Editing a minibinder against a bacterial PEGA domain-containing protein

The surface this binder covers on its target, a bacterial PEGA domain-containing protein, is a patch of nonpolar strand residues beside a short alanine-rich helix, with several arginines around the rim. The 74-residue minibinder lays a helix, a strand and the long loop between them across it. All structures and binding outcomes here are computed, and none has experimental support.

Target sequence: MARLVRVETDPPGASVLLESGASIGKTPLRMDVASLPGGKIVLSRDGYRRLSVPTDALAAGPAFRVELQPLIGTVEAIQAIPWAKVYLGSRLLGETPLTAVRLPAGEQRLRFVNEPLGVDRVRVVVVRPGDNPKIIVPMTGSGRR

Starting binder: SLEEELRRLVRAIREMVRDQREEYPDEDDEEDAPALVVQFEFSEDGEGFGVLSEEEIEEMSDEELLEALRRRMQ

Predicted structure:
Amino acid sequence: MARLVRVETDPPGASVLLESGASIGKTPLRMDVASLPGGKIVLSRDGYRRLSVPTDALAAGPAFRVELQPLIGTVEAIQAIPWAKVYLGSRLLGETPLTAVRLPAGEQRLRFVNEPLGVDRVRVVVVRPGDNPKIIVPMTGSGRR
Amino acid sequence: SLEEELRRLVRAIREMVRDQREEYPDEDDEEDAPALVVQFEFSEDGEGFGVLSEEEIEEMSDEELLEALRRRMQ
């Protein structure tokens, strides 16, 4: 007898992986728990902590939903030449140089502002979980071309 | 039995949280991180519904968590 469960994540679009590493789809996904070759699945989405879900949790009812937790990366330093205020969205992180800056993992849009120089630049930084090397952003020159 | 099924679910929930903490050990402040929230439907028409936060899961004993799940199924 089939045991169907609808698996959902927030945010949606997490890969549903078997213990072998093989992907069986992305959330939201209906699956037959009885046909799973093993005792667990893994929910994986870039920028979020992976979650191992035992089949006993999937089998509890017709639906299983989980809110994924964002990963955190630490950037060793953020520097600008000669200096800048650094923003993540509307949040001011501080003035460069900044050290040990905690950011959500993934592609992060950092805004660098030096008002006296009239420079306002966005840099997309790929933040990895754990330690990340320092970044240096020039506020003059090479930004054109 | 229902009791046995609920105890398996409690164990599974504990395993999920434990495995994630072991994979992502962070000794720093957890207050700024979003909490893991798990939701279950216990029937197809949605009459049995459970929502558990990571905070609740970590702070409850197994017997407290079992009782919380029982209440949500009623």

At the outset, the binder's first helix runs over target residues Leu51, Val53, Pro54, Asp56, Ala57, Ala60 and Phe64. Its strand pairs through backbone hydrogen bonds with the target's Ala63, Arg65 and Glu67. Each candidate carries one edit and is compared with the reference, the best design so far, which is initially the starting binder.

1. Gln39Glu alters a binder strand residue that lies against the target's Arg65 and shares a backbone hydrogen bond with it. The model estimates that the edit leaves binding about the same. Glutamate keeps both contacts and adds a salt bridge to Arg65, but it also sits near the target's negative Glu67, so attraction and repulsion may cancel. The reference stays.

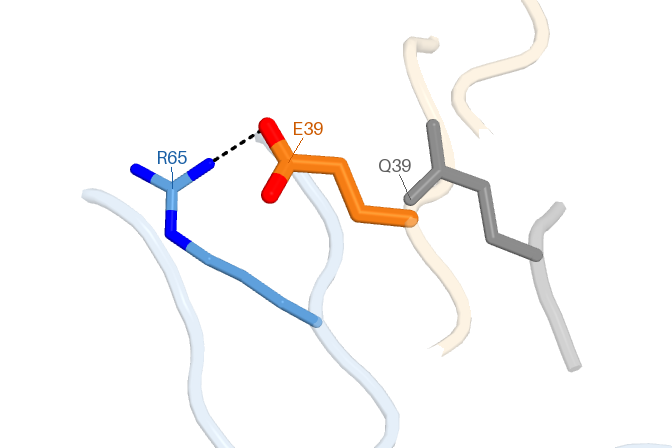
Gln39Glu beside the target's Arg65, with the old side chain in gray, the new one in orange and target residues in blue. These views use one predicted model apiece and draw its polar contacts as dashes; a bond that most other predictions lack is treated as absent in the text.

2. Leu36Ala shortens a binder loop residue that rests on the target's Leu51 and Val66. The change is predicted to hurt binding. Alanine reaches neither and only grazes the target's Gln69. The lost nonpolar contact probably outweighs a new hydrogen bond from binder Gln39 to target Arg65, and the edit is dropped.

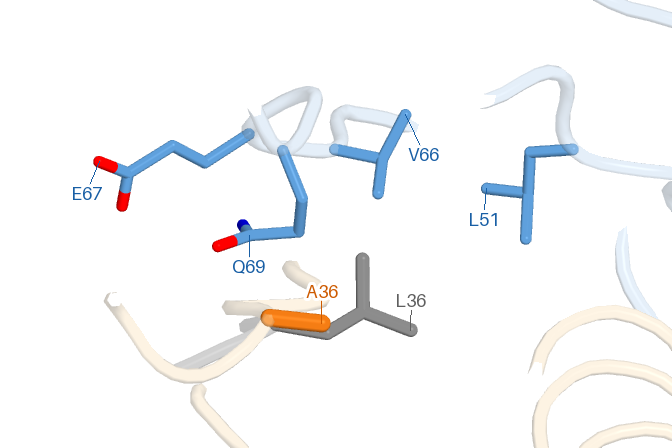
Leu36Ala with target residues Leu51, Val66, Glu67 and Gln69.

3. Glu54Trp falls in the binder's second helix, where the glutamate just brushes the target's Gln69. If you make this edit, predicted binding stays about where it was. Tryptophan finds no lasting partner on the target, and binder Val37 loses its packing against target Glu67. A large ring apparently offers little without a surface to lie on, so the reference is unchanged.

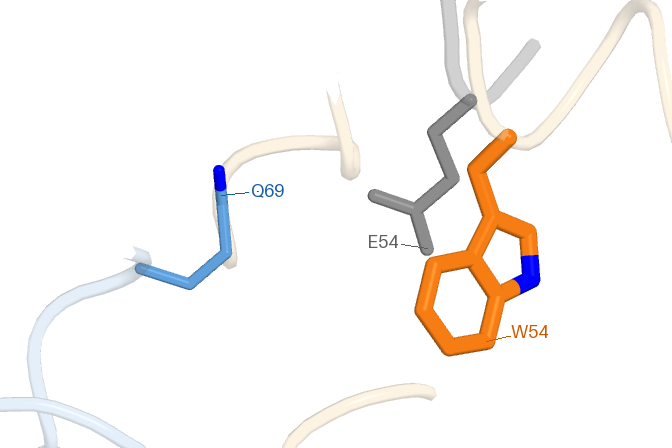
Glu54Trp near the target's Gln69.

4. Gln20Tyr replaces a residue of the binder's first helix that touches the target's Arg49 and Leu51 and hydrogen-bonds to the backbone of its Arg50. Swap in the tyrosine and the design ends up a stronger binder in the model. The hydrogen bond goes, while contact with Arg49 and Leu51 remains. An aromatic ring likely makes a better cover for a leucine and the long side chain of an arginine than glutamine does. This candidate becomes the reference.

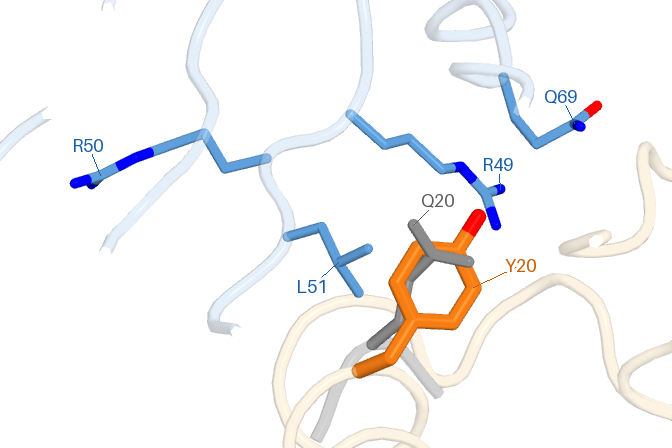
Gln20Tyr with target residues Arg49, Arg50, Leu51 and Gln69.

5. Phe42Asn edits the loop just past the binder's strand, where the phenyl ring sits on the target's Ala60. Modelled in complex with the target, the variant appears to be a weaker binder. Asparagine leaves Ala60 and makes only glancing contact with the target's Pro62. A small polar amide is probably a poor cover for alanine's methyl group, and Phe42 is retained.

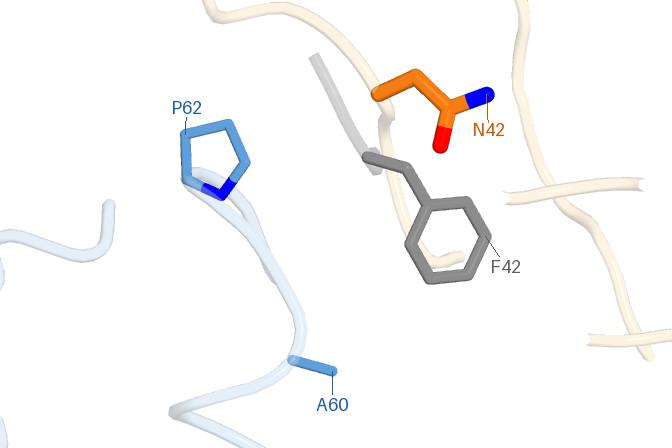
Phe42Asn with the target's Ala60 and Pro62.

6. Tyr24Gly removes a binder loop side chain that leans on the target's Arg49, at a position that hydrogen-bonds to the backbone of target Arg50. As the prediction has it, this is a loss for binding. Glycine hardly reaches Arg49, and the hydrogen bond disappears. Nearby, binder Asp26 loses a salt bridge to target Arg49, while binder Tyr20 gains a backbone hydrogen bond to that arginine and binder Asp29 pairs with target Arg102. These shifts seem not to make up for the missing tyrosine, so the reference stands.

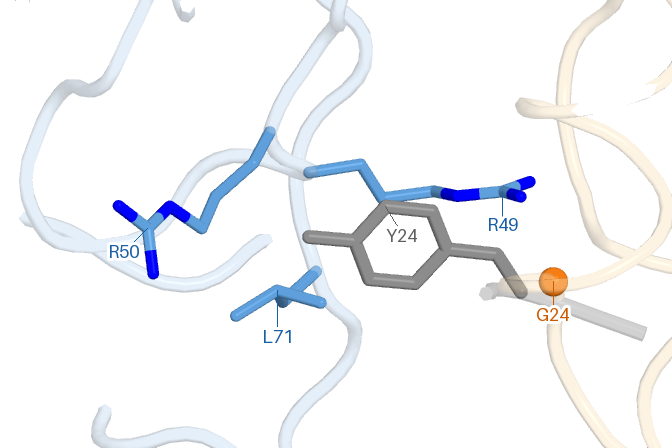
Tyr24Gly with target residues Arg49, Arg50 and Leu71.

7. Glu30Leu changes a residue in the binder's long loop that has no consistent contact with the target. The model estimates that it boosts binding. Leucine settles against the target's Ile72, Arg102, Leu103 and Pro104, a largely nonpolar site that plausibly suits it better than a charged glutamate. The surrounding contacts shift too. Binder Asp28 gains a backbone hydrogen bond to target Arg102, and binder Asp29 takes over from Asp26 as the salt-bridge partner of target Arg49. Binder Arg21 now lies near that same arginine, and binder Leu36 leaves target Leu51. The new reference carries Tyr20 and Leu30.

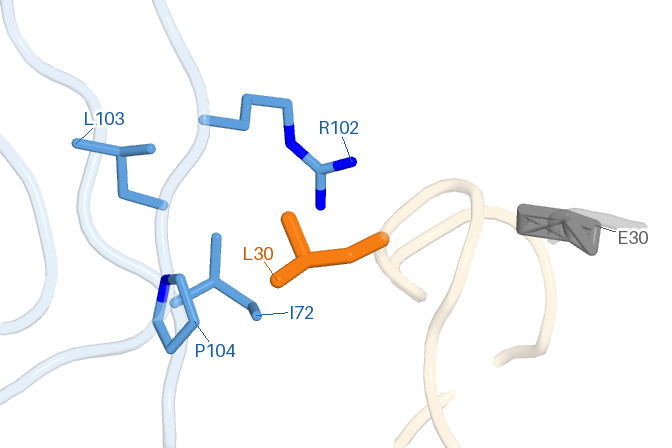
Glu30Leu with target residues Ile72, Arg102, Leu103 and Pro104, the old binder laid onto the new pose.

8. Arg21Val takes away the positive charge in the binder's first helix that sits near the target's positive Arg49. The change hurts predicted binding. Valine has no stable contact with the target, though binder Pro34 and Leu36 gain contact with target Gln69 and Leu51, respectively. The contacts do not explain the result. One possibility is that valine, branched close to the backbone, suits a helix less well than arginine. Arg21 stays.

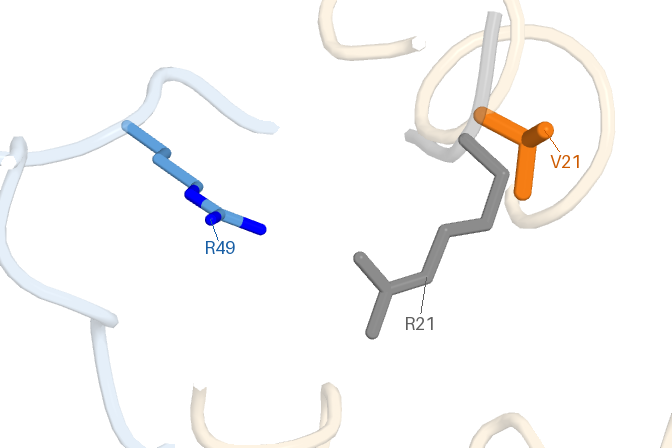
Arg21Val near the target's Arg49.

9. Phe42Met returns to the binder ring that rests on the target's Ala60. With this edit, computed binding goes down. Methionine only skims target Ala60 and Pro62, and binder Val38 and Glu44 lose contact with target Val66 and Pro62, respectively, although binder Glu15 gains a salt bridge to target Lys40. Being nonpolar seems insufficient here, perhaps because a flexible chain cannot replace a broad, flat ring. The edit is set aside.

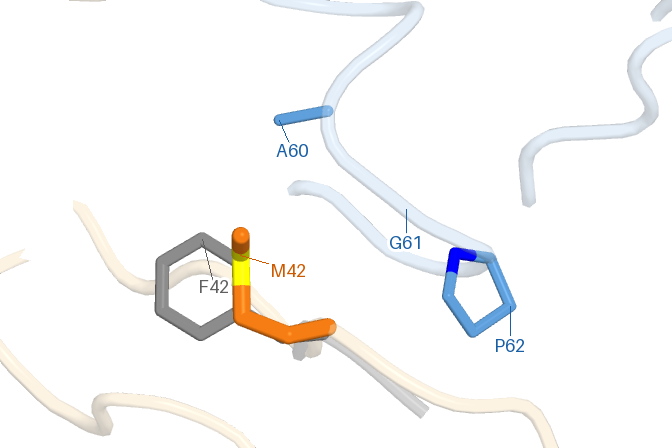
Phe42Met with target residues Ala60, Gly61 and Pro62.

10. Phe42His puts a different ring in place of the binder phenylalanine on target Ala60. Swap it in and the design is expected to bind more weakly. Histidine loses Ala60 and just grazes target Pro62. Binder Glu44 gains a salt bridge to target Arg6, but binder Val38 again loses target Val66. Asparagine, methionine and histidine all give up close contact with Ala60, which suggests that the site needs size, flatness and nonpolar character together. The reference keeps Phe42.

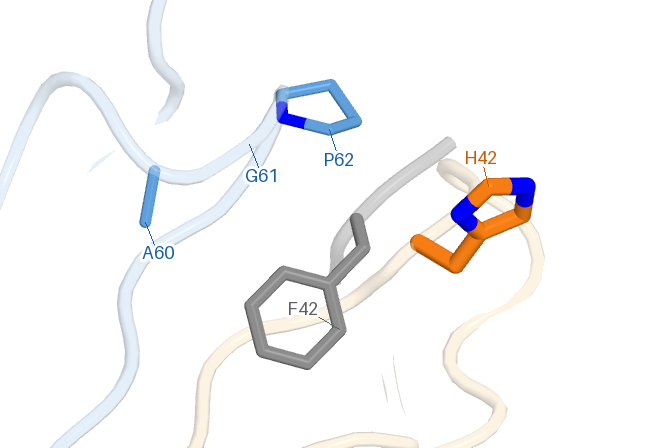
Phe42His with target residues Ala60, Gly61 and Pro62.

11. Tyr24Leu replaces the binder tyrosine that now lies against both Arg49 and Arg50 of the target and hydrogen-bonds to the Arg50 backbone. The modelled complex points to a much weaker binder. Leucine keeps only the Arg49 contact. Binder Leu30 also loses target Ile72, and binder Asp29 switches from target Arg49 to Arg102, among other shifts. Both glycine and leucine forfeit the hydrogen bond and rearrange the loop's contacts, so tyrosine likely helps hold this loop in position. The edit is not kept.

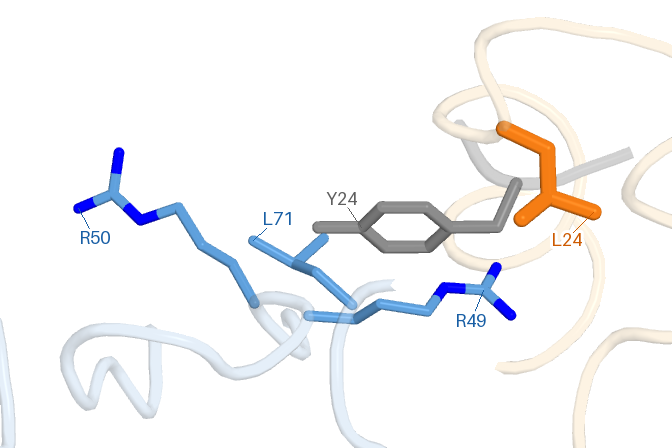
Tyr24Leu with target residues Arg49, Arg50 and Leu71.

12. Phe40Gln edits a binder strand residue that nestles against the target's Ala57 and Phe64. By the model's reckoning, it is a loss for binding. Glutamine hydrogen-bonds to the Ala57 backbone but gives up the ring's nonpolar contacts. Along the strand, binder Val37 loses its backbone hydrogen bond to target Glu67, and binder Val38 loses target Val66. A polar group in this oily patch probably unsettles the strand more than its new bond can repay. Phe40 remains.

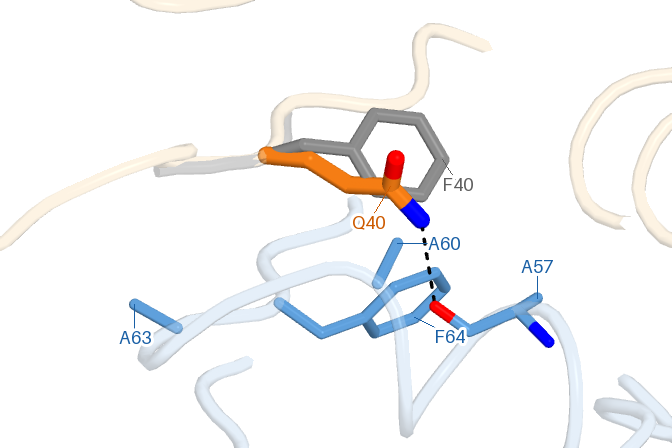
Phe40Gln with target residues Ala57, Ala60, Ala63 and Phe64.

13. Asp32Glu lengthens a binder loop residue that forms a salt bridge with the target's Arg91. The model estimates essentially no change in binding. Glutamate keeps the charge but has only marginal contact with Arg91, suggesting that this particular salt bridge contributes little. The reference is unchanged.

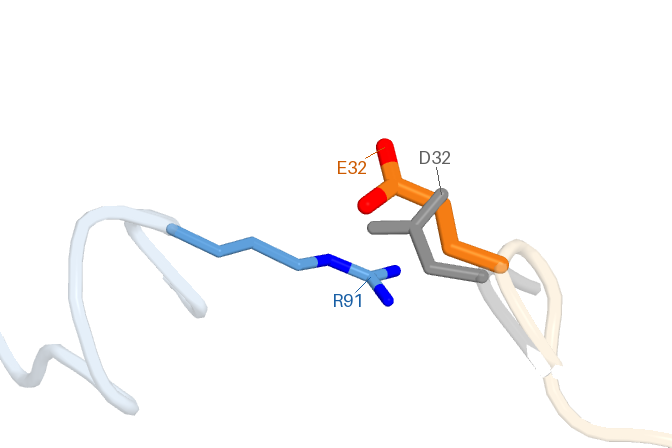
Asp32Glu near the target's Arg91.

14. Glu41Leu alters a binder strand residue that forms a salt bridge with the target's Arg6, touches its Ala63 and shares a backbone hydrogen bond with that alanine. The change is predicted to hurt binding. Leucine keeps the Ala63 contacts and adds target Pro62, but it cannot pair with Arg6, and binder Val38 loses target Val66. Beside this arginine, an acid appears more useful than extra nonpolar surface, so Glu41 stays.

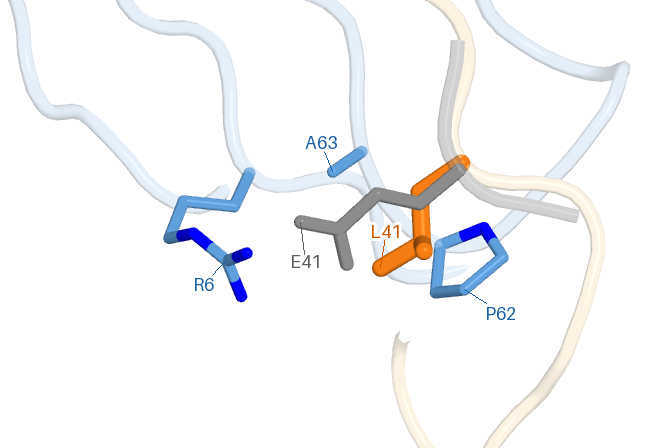
Glu41Leu with target residues Arg6, Pro62 and Ala63.

15. Val38Phe enlarges a binder strand residue that touches the target's Phe64 and Val66. If you make this edit, predicted binding goes up. The ring keeps both partners and extends to target Leu51, probably filling nonpolar space that valine leaves open. Binder Leu36 also gains contact with target Gln69. The improvement comes even though binder Val37 loses its backbone hydrogen bond to target Glu67 and binder Phe40 loses target Ala57. Phe38 joins Tyr20 and Leu30 in the reference.

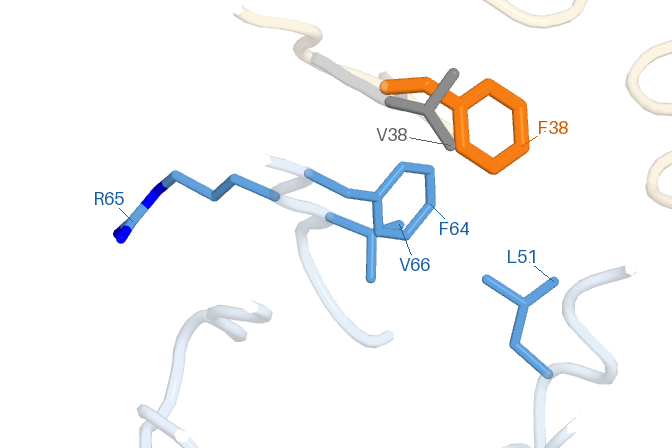
Val38Phe with target residues Leu51, Phe64, Arg65 and Val66.

16. Ser43Ile changes a binder loop residue that only brushes the target's Pro62. Swap in isoleucine and the modelled design ends up a weaker binder. The new side chain makes no more of Pro62 than serine does. Binder Glu44 loses its contact with that proline, while binder Val37 regains its hydrogen bond to target Glu67. These changes offer no clear explanation, though a bulky branched residue may fit the loop poorly. Ser43 is retained.

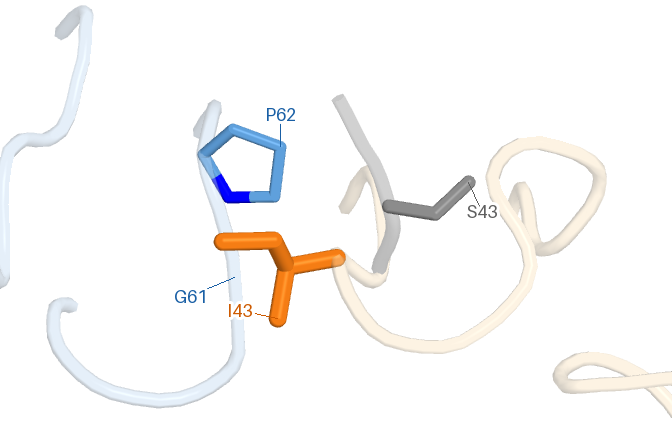
Ser43Ile with the target's Gly61 and Pro62.

The best design overall is candidate 15, which carries Gln20Tyr, Glu30Leu and Val38Phe. It is predicted to bind far better than the starting binder, and its interface is modelled with confidence.

Final binder: SLEEELRRLVRAIREMVRDYREEYPDEDDLEDAPALVFQFEFSEDGEGFGVLSEEEIEEMSDEELLEALRRRMQ

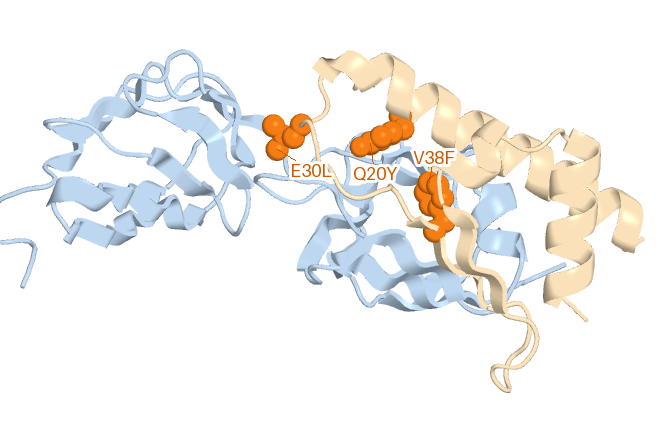
The whole final complex, with the target in pale blue, the binder in pale orange and the side chains changed from the start as orange spheres.

For this target, the predictions favor large nonpolar side chains where there is a matching surface to receive them. That means phenylalanine at binder positions 38 and 40, over the target patch formed by Leu51, Phe64 and Val66, and at position 42, on target Ala60. It also means leucine at binder position 30, against target Ile72, Leu103 and Pro104. Binder Leu9, Ala12 and Met16 line the helix's side of the interface, though no candidate tests them.

At the rim, the predictions favor tyrosines at binder positions 20 and 24, against target Arg49 and its neighbors, with Tyr24 hydrogen-bonding to the Arg50 backbone. They also favor an acid at binder position 41, facing target Arg6, where the strand pairs with the target's backbone.

They argue against shrinking binder Leu36, putting a polar residue at position 40, replacing Tyr24 or Phe42, and placing valine at 21 or isoleucine at 43. Bulk that finds no partner on the target brings no predicted gain, and neither does a salt bridge added next to a repelling charge.